# Designing a minibinder against ThiS

A glycine at the very tip of the chain is the hallmark of ThiS, the small sulfur carrier of thiamine biosynthesis. The target here is ThiS from Desulfobacteraceae, and the binding site includes that glycine-tipped tail and the neighboring strands.

Target sequence: MIIVDGRDYPWREGMTVAELINKIDGRGHCAVVRLNDRTISRPHFESTLVPDHAKIFLLPMIAGG

Starting minibinder, 83 residues: GPPPLVPIYAGVKIDRGKGFELAVVEMRRPANRRLSDEEIAARARRVVRRYLRRKGLPRARFRIIAVGDEVSDLIPAFEKLLQ

Co-folded model of the target and the binder:
Amino acid sequence: MIIVDGRDYPWREGMTVAELINKIDGRGHCAVVRLNDRTISRPHFESTLVPDHAKIFLLPMIAGG
Amino acid sequence: GPPPLVPIYAGVKIDRGKGFELAVVEMRRPANRRLSDEEIAARARRVVRRYLRRKGLPRARFRIIAVGDEVSDLIPAFEKLLQ
Repeated sequence: MIIVDGRDYPWREGMTVAELINKIDGRGHCAVVRLNDRTISRPHFESTLVPDHAKIFLLPMIAGG
Repeated sequence: GPPPLVPIYAGVKIDRGKGFELAVVEMRRPANRRLSDEEIAARARRVVRRYLRRKGLPRARFRIIAVGDEVSDLIPAFEKLLQ
């Protein structure tokens, strides 16, 4: 299990940040993720594995124009 | 033709009751027109105020905490608040 924005989510071996974001934020555009003590921007989502028991916060992008 | 538009970014801290939320503001500028940090911040404040109005939070307070040409430029400011 992992915790995303304070709620439990199932974990799977080999899960990437990109995979998680697509399941949770399919309608929005997450720009930055806090993964435990790391802050990761969008270009690194596909190359970053989510460890089991991770704590994750999603930072949204607000479009200005 | 007109110069292409390129992205610029701001980090925002939005006050929420006993805590806060962080977000990234994405804006655009002409590639041949550089903006000062204060110009970027001022534009970002207008964007955030509009966003908060649409979310039903027209009076929520917020502060622009960083600006930059890439989202990665904002990370040190986010990290300081998340410690």

Every structure below, and every gain, loss or tie, is a computational estimate rather than a measurement.

In the starting model, the binder's second strand runs along the target's tail, where Val24 and Glu26 form backbone hydrogen bonds with target Pro60, Ile62 and Gly64. The binder's first helix covers the tail with Val47 and Tyr51, while its second helix lies against target Arg34, Thr39, Ser41 and Leu59. Each mutant is built on the current lead, the best design so far, and compared with it.

## 1. Ile75Val and Glu79Asp

How do Ile75Val and Glu79Asp affect the binder? The mutant probably outperforms the starting design, and it becomes the current lead.

Both residues sit on the second helix. Val75 keeps isoleucine's contact with target Thr39. The shorter Asp79 gives up glutamate's salt bridge to target Arg34 and hydrogen-bonds to Thr39, including its backbone. Binder Val24 and Phe78 now reach target Val32, and Phe78 also meets Thr39. Smaller side chains may let the helix settle closer, though neither mutation can be credited alone.

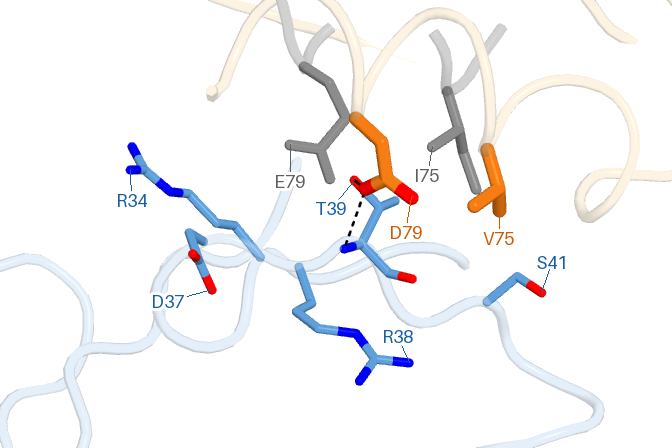
Glu79Asp and Ile75Val near target Arg34, Thr39 and Ser41, with old side chains in gray, new ones in orange and target residues in blue. In every panel, a dashed line is a polar contact in that particular model; the discussion ignores those that don't recur across predictions.

## 2. Leu22Asn and Val75Tyr

What is the verdict on Leu22Asn with Val75Tyr? The pair is predicted to be highly detrimental.

On the second strand, Leu22 rests against target Leu59, whereas Asn22 only grazes Leu59 and Pro60. Tyr75 leaves target Thr39 for Ser41. Binder Phe78 also loses Thr39, as does Asp79's backbone-directed hydrogen bond, suggesting that the bulky ring disturbs the helix's fit.

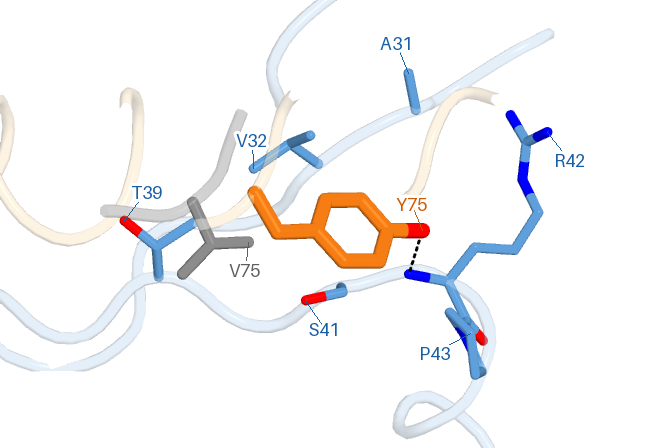
Val75Tyr with target Thr39, Ser41 and nearby residues.

## 3. Leu22Asn

Would Leu22Asn alone strengthen the binder's modelled grip? Yes, predicted binding strengthens, and this mutant becomes the current lead.

Asn22 touches target Leu59 just as leucine does, and binder Leu82 gains contacts with target Asp37 and Arg38. The contacts do not make clear why the polar residue does better. The result does point to Tyr75 as the cause of the previous loss.

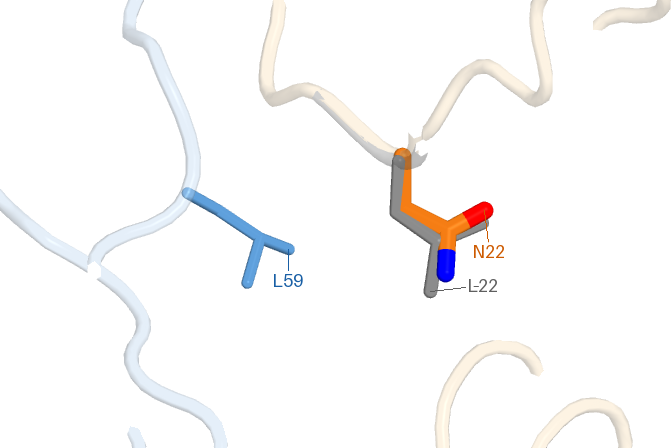
Leu22Asn beside target Leu59.

## 4. Ile14Val and Val47Arg

Would Ile14Val with Val47Arg make a stronger or a weaker candidate? Neither, it seems: the prediction is about level, and the current lead stays.

Ile14, on the first strand, only brushes target Ile62, and Val14 has no lasting contact. Arg47 trades valine's contact with target Gly64 for a hydrogen bond to the backbone of Gly65. Meanwhile binder Val25 replaces Ala23 against Ile62. These exchanges may simply cancel.

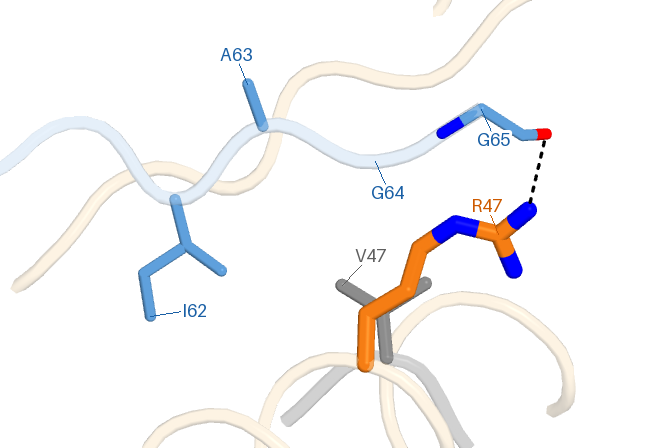
Val47Arg beside target residues Ile62 through Gly65.

## 5. Val75His

Could Val75His boost predicted binding? No, it likely reduces binding sharply.

His75 still touches target Thr39, but binder Val71 loses target Ala31 and binder Phe78 loses target Val32. A larger, polar ring appears to unsettle the neighbors on either side, even while keeping its own contact.

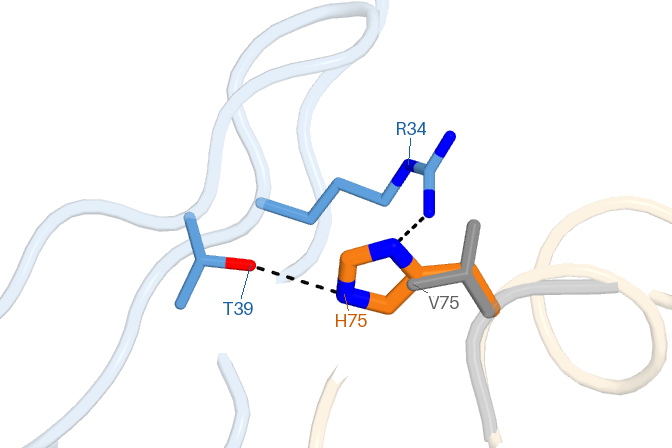
Val75His near target Arg34 and Thr39, with the old binder superimposed on the new arrangement.

## 6. Ile14Tyr and Ser72Pro

Do Ile14Tyr and Ser72Pro represent an improvement? No, the prediction is a large regression.

Tyr14 loses isoleucine's faint contact with target Ile62. Ser72 skims target Ser41, and Pro72 skims Thr39 instead. The binder shifts: its Val71 moves from target Ala31 to Val32, and its Asp73 gains a salt bridge to Arg34 and a hydrogen bond to Thr39. However, Asn22 loses Leu59 and Val75 loses Thr39. Proline lacks a backbone NH and may distort the second helix, but its effect cannot be separated from the tyrosine's.

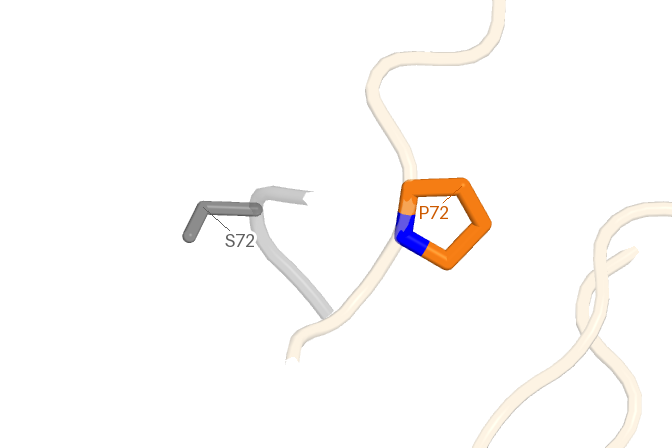
Ser72Pro, with the old binder superimposed on the new arrangement and no target residue near enough to draw.

## 7. Val24Ile

How does Val24Ile compare with the current lead? It probably underperforms by a wide margin.

Val24 sits in the paired strand, touching target Val32, Leu59 and Met61. Ile24 keeps the backbone hydrogen bonds to Pro60 and Ile62 but loses Leu59, and binder Phe78 loses target Val32. This hydrophobic spot seems too snug for even one more carbon.

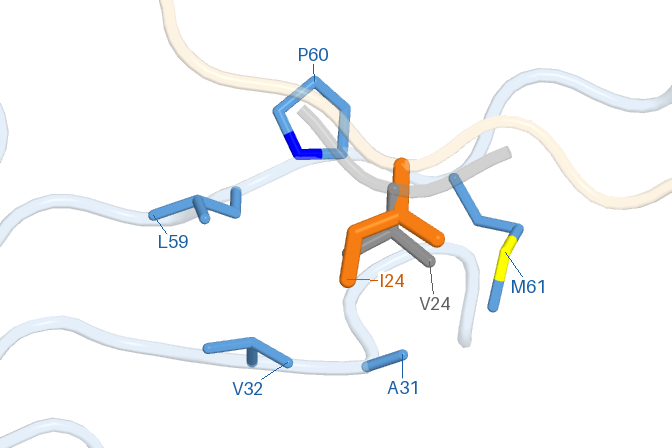
Val24Ile among target Val32, Leu59, Pro60 and Met61.

## 8. Glu26Leu and Val71Leu

What is the verdict on Glu26Leu with Val71Leu? The computed effect is detrimental.

Leu26 preserves glutamate's contact with target Met61 and its backbone bonds to Ile62 and Gly64. On the second helix, Leu71 keeps target Ala31 but loses valine's contact with Ser41, and binder Phe78 again loses Val32. The visible losses lie along the helix, hinting at the larger Leu71, although removing the charge at position 26 could also matter.

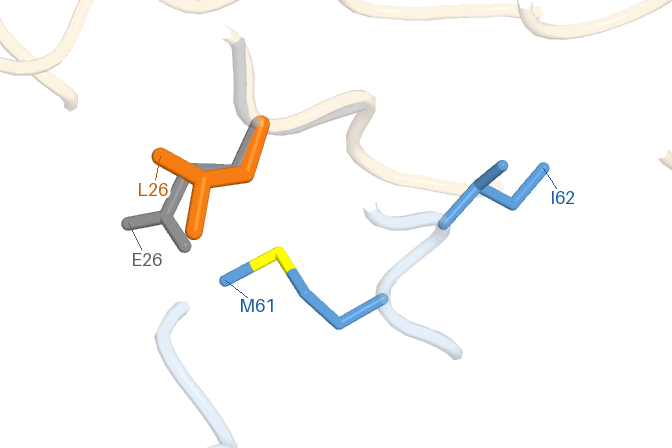
Glu26Leu beside target Met61 and Ile62.

## 9. Val25Tyr and Val75Ser

Would Val25Tyr with Val75Ser tighten the modelled grip? No, the grip is predicted to weaken greatly.

Val25, on the second strand, scarcely reaches target Ile62, while Tyr25 lies against Gly64. Ser75 replaces valine's nonpolar contact with hydrogen bonds to target Arg34 and Thr39. The binder shifts, its Asp79 forming a salt bridge with Arg34 and its Val71 moving from Ala31 to Thr39, while Phe78 loses both Val32 and Thr39. Whichever mutation drives this, the new polar bonds do not appear to repay the lost packing.

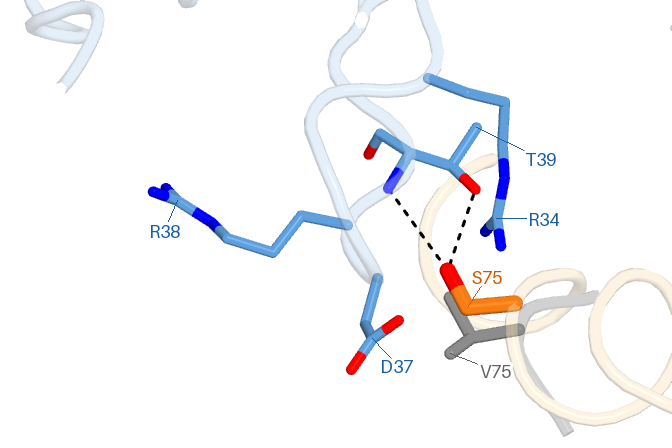
Val75Ser near target Arg34 and Thr39, with the old binder superimposed on the new arrangement.

## 10. Val75Ala and Asp79Glu

Would Val75Ala with Asp79Glu be a stronger or a weaker candidate? Much weaker, the prediction suggests.

In the current lead, both positions engage target Thr39. The mutant cannot be placed reliably on the target, so its contacts are unknown. Alanine may leave a gap, and the longer glutamate may not reproduce aspartate's hydrogen bonds.

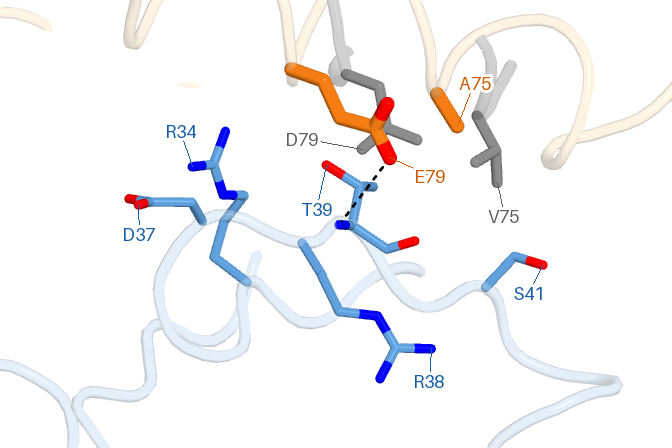
Asp79Glu and Val75Ala near target Arg34, Thr39 and Ser41.

## 11. Val75Asn

Could Val75Asn raise predicted affinity? No, it likely lowers it a great deal.

Asn75 stays against target Thr39, but binder Val71 loses target Ala31. Asparagine is not much larger than valine, so bulk is unlikely to be the whole story here. A branched, nonpolar side chain probably suits the threonine's methyl group better than an amide does.

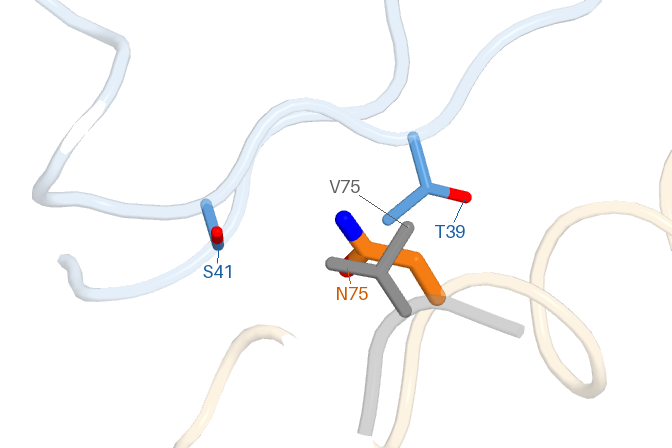
Val75Asn beside target Thr39 and Ser41.

## 12. Glu21Asp and Asp79Gln

Do Glu21Asp and Asp79Gln improve on the current lead? Yes, they are a predicted improvement, and the new lead carries both.

Glu21, on the second strand, barely reaches target Pro60, and Asp21 makes no consistent contact. Gln79 keeps aspartate's hydrogen bonds to target Thr39, adds one to the backbone of Asp37, and also rests against Thr39. Binder Leu82 loses target Arg38. Unlike a carboxylate, an amide can donate hydrogen bonds as well as accept them, which plausibly suits this stretch of backbone, though Gln79 is not tested alone.

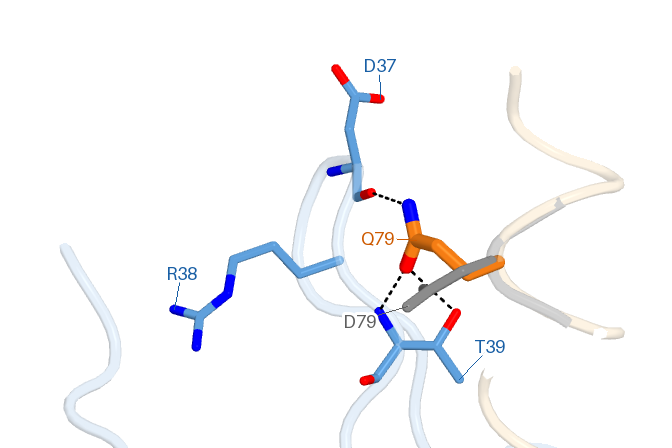
Asp79Gln with target Asp37, Arg38 and Thr39.

## 13. Val75His and Leu82Arg

How do Val75His and Leu82Arg affect the binder? The mutant probably falls far short of the current lead.

Val75 ordinarily meets target Thr39, and Leu82, at the end of the second helix, lies against target Arg34 and Asp37. The mutant has no dependable bound model. Arg82 might be repelled by Arg34, but His75 is already unfavorable on its own, so the arginine's share is unknown.

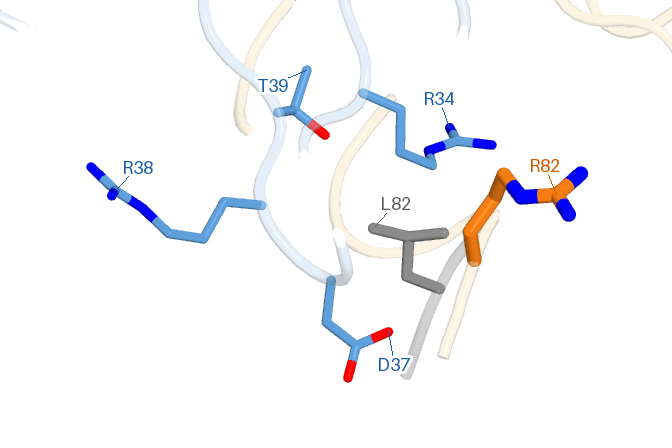
Leu82Arg near target Arg34 and Asp37, with the mutant superimposed on the earlier design's arrangement.

## 14. Glu26Asp and Leu82Glu

What is the verdict on Glu26Asp with Leu82Glu? Strongly detrimental, by computation.

No trustworthy complex emerges. Aspartate is shorter than Glu26 and less suited to strands, which could weaken the contact with target Met61 and the pairing with the tail. Glu82 puts a negative charge where leucine touches target Asp37 as well as Arg34. Either could be responsible.

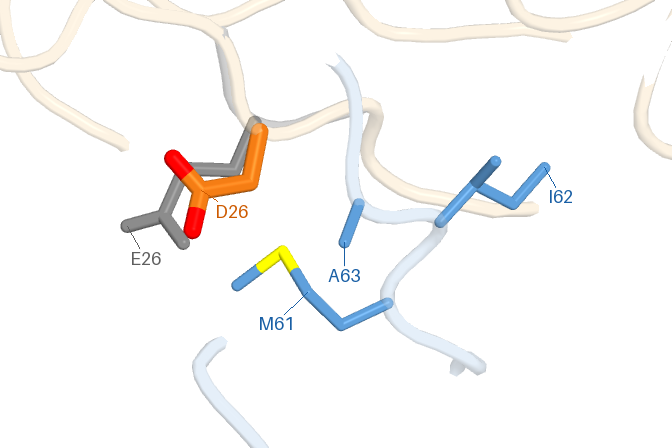
Glu26Asp near target Met61, Ile62 and Ala63, with the mutant superimposed on the earlier design's arrangement.

## 15. Asn22Phe and Val71Asn

Would Asn22Phe with Val71Asn strengthen the modelled hold on the target? No, it is expected to weaken it severely.

Asn22 touches target Leu59 and Val71 touches target Ala31 in the current lead, but the mutant's position is too uncertain to compare. Phenylalanine may crowd the first spot, and asparagine may be too polar for the second.

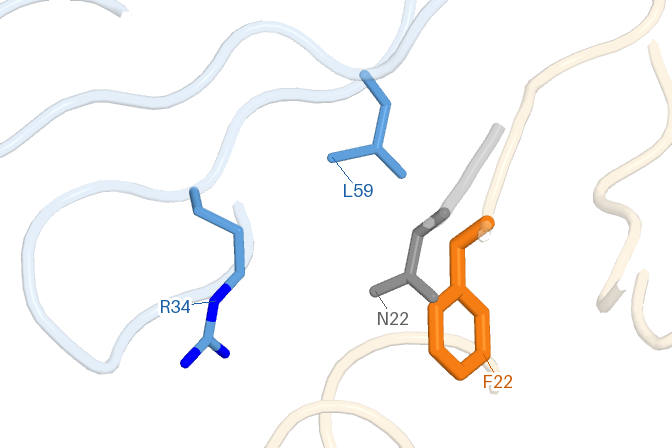
Asn22Phe near target Arg34 and Leu59.

## 16. Val75His

With Asp21 and Gln79 in place, would Val75His be a stronger or a weaker candidate? Far weaker, it seems from the prediction.

Valine's contact with target Thr39 gives way to a model with no reliable placement at all. The extra hydrogen bonding from Gln79 apparently cannot make up for histidine here.

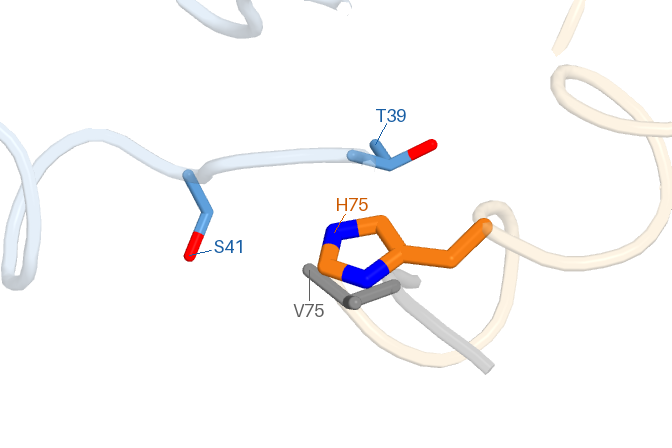
Val75His beside target Thr39 and Ser41.

## 17. Val75Ala and Phe78Met

Could Val75Ala with Phe78Met boost computed binding? No, it likely cuts binding substantially.

The mutations shrink the side chain facing target Thr39 and replace the rigid ring against target Leu59 with a flexible chain. The resulting complex is too uncertain to read. Both Ala75 mutants fare badly, consistent with a need to fill that space, but each carries a second mutation.

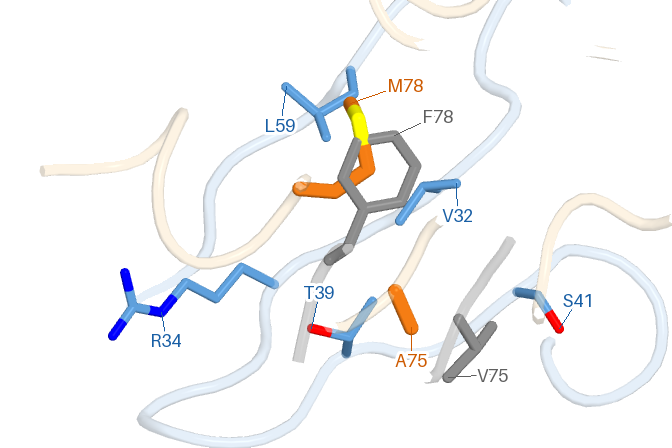
Phe78Met and Val75Ala near target Val32, Thr39 and Leu59.

## 18. Val71Ile

Does Val71Ile represent an improvement? No, it is a predicted regression.

Ile71 touches target Ala31 just as valine does, so the contacts do not explain the loss. Together with the Leu71 mutant, it suggests little spare room at this position.

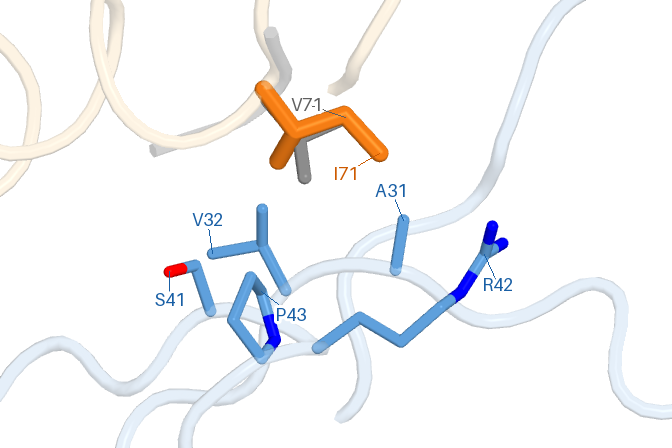
Val71Ile near target Ala31, Val32 and Ser41.

## What this target wants

The best design overall is mutant 12, which differs from the start by Glu21Asp, Leu22Asn, Ile75Val and Glu79Gln. It is predicted to be far better than the starting design, and its interface is modelled with confidence.

Final sequence: GPPPLVPIYAGVKIDRGKGFDNAVVEMRRPANRRLSDEEIAARARRVVRRYLRRKGLPRARFRIIAVGDEVSDLVPAFQKLLQ

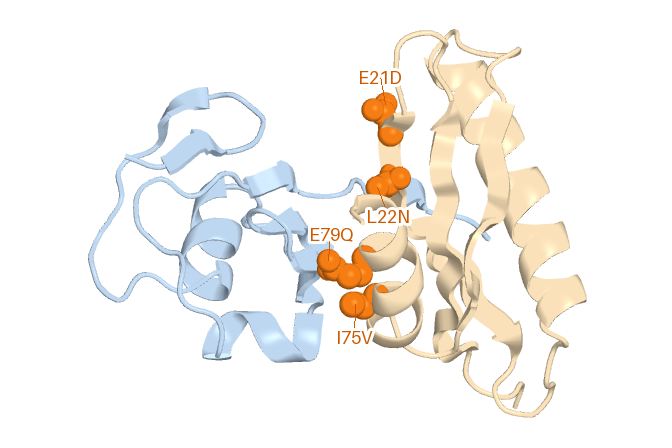
The final complex, with the target in pale blue, the binder in pale orange and side chains that differ from the start as orange spheres.

The predictions favor a binder strand that pairs with the target's tail, with the backbones of Val24, Glu26 and Arg28 bonding to target Pro60, Ile62, Gly64 and Gly65. Binder Ala23, Val47 and Tyr51 add nonpolar cover. Position 24 prefers valine to isoleucine against target Val32 and Met61, and position 22 prefers asparagine to leucine beside Leu59.

On the second helix, the predictions favor compact, nonpolar valines at position 71, against target Ala31, and position 75, against Thr39. Position 79 does best in a design with glutamine, which hydrogen-bonds to Thr39 and the backbone of Asp37. Phe78 against Leu59 and Leu82 against Arg34 and Asp37 look worth keeping, though they are only ever changed alongside other residues.

The predictions argue against rings or polar groups at position 75 and larger side chains at 24 and 71, and less certainly against alanine at 75, proline at 72 or a charge at 82. In these models, a new salt bridge to target Arg34 does not make up for disturbed packing.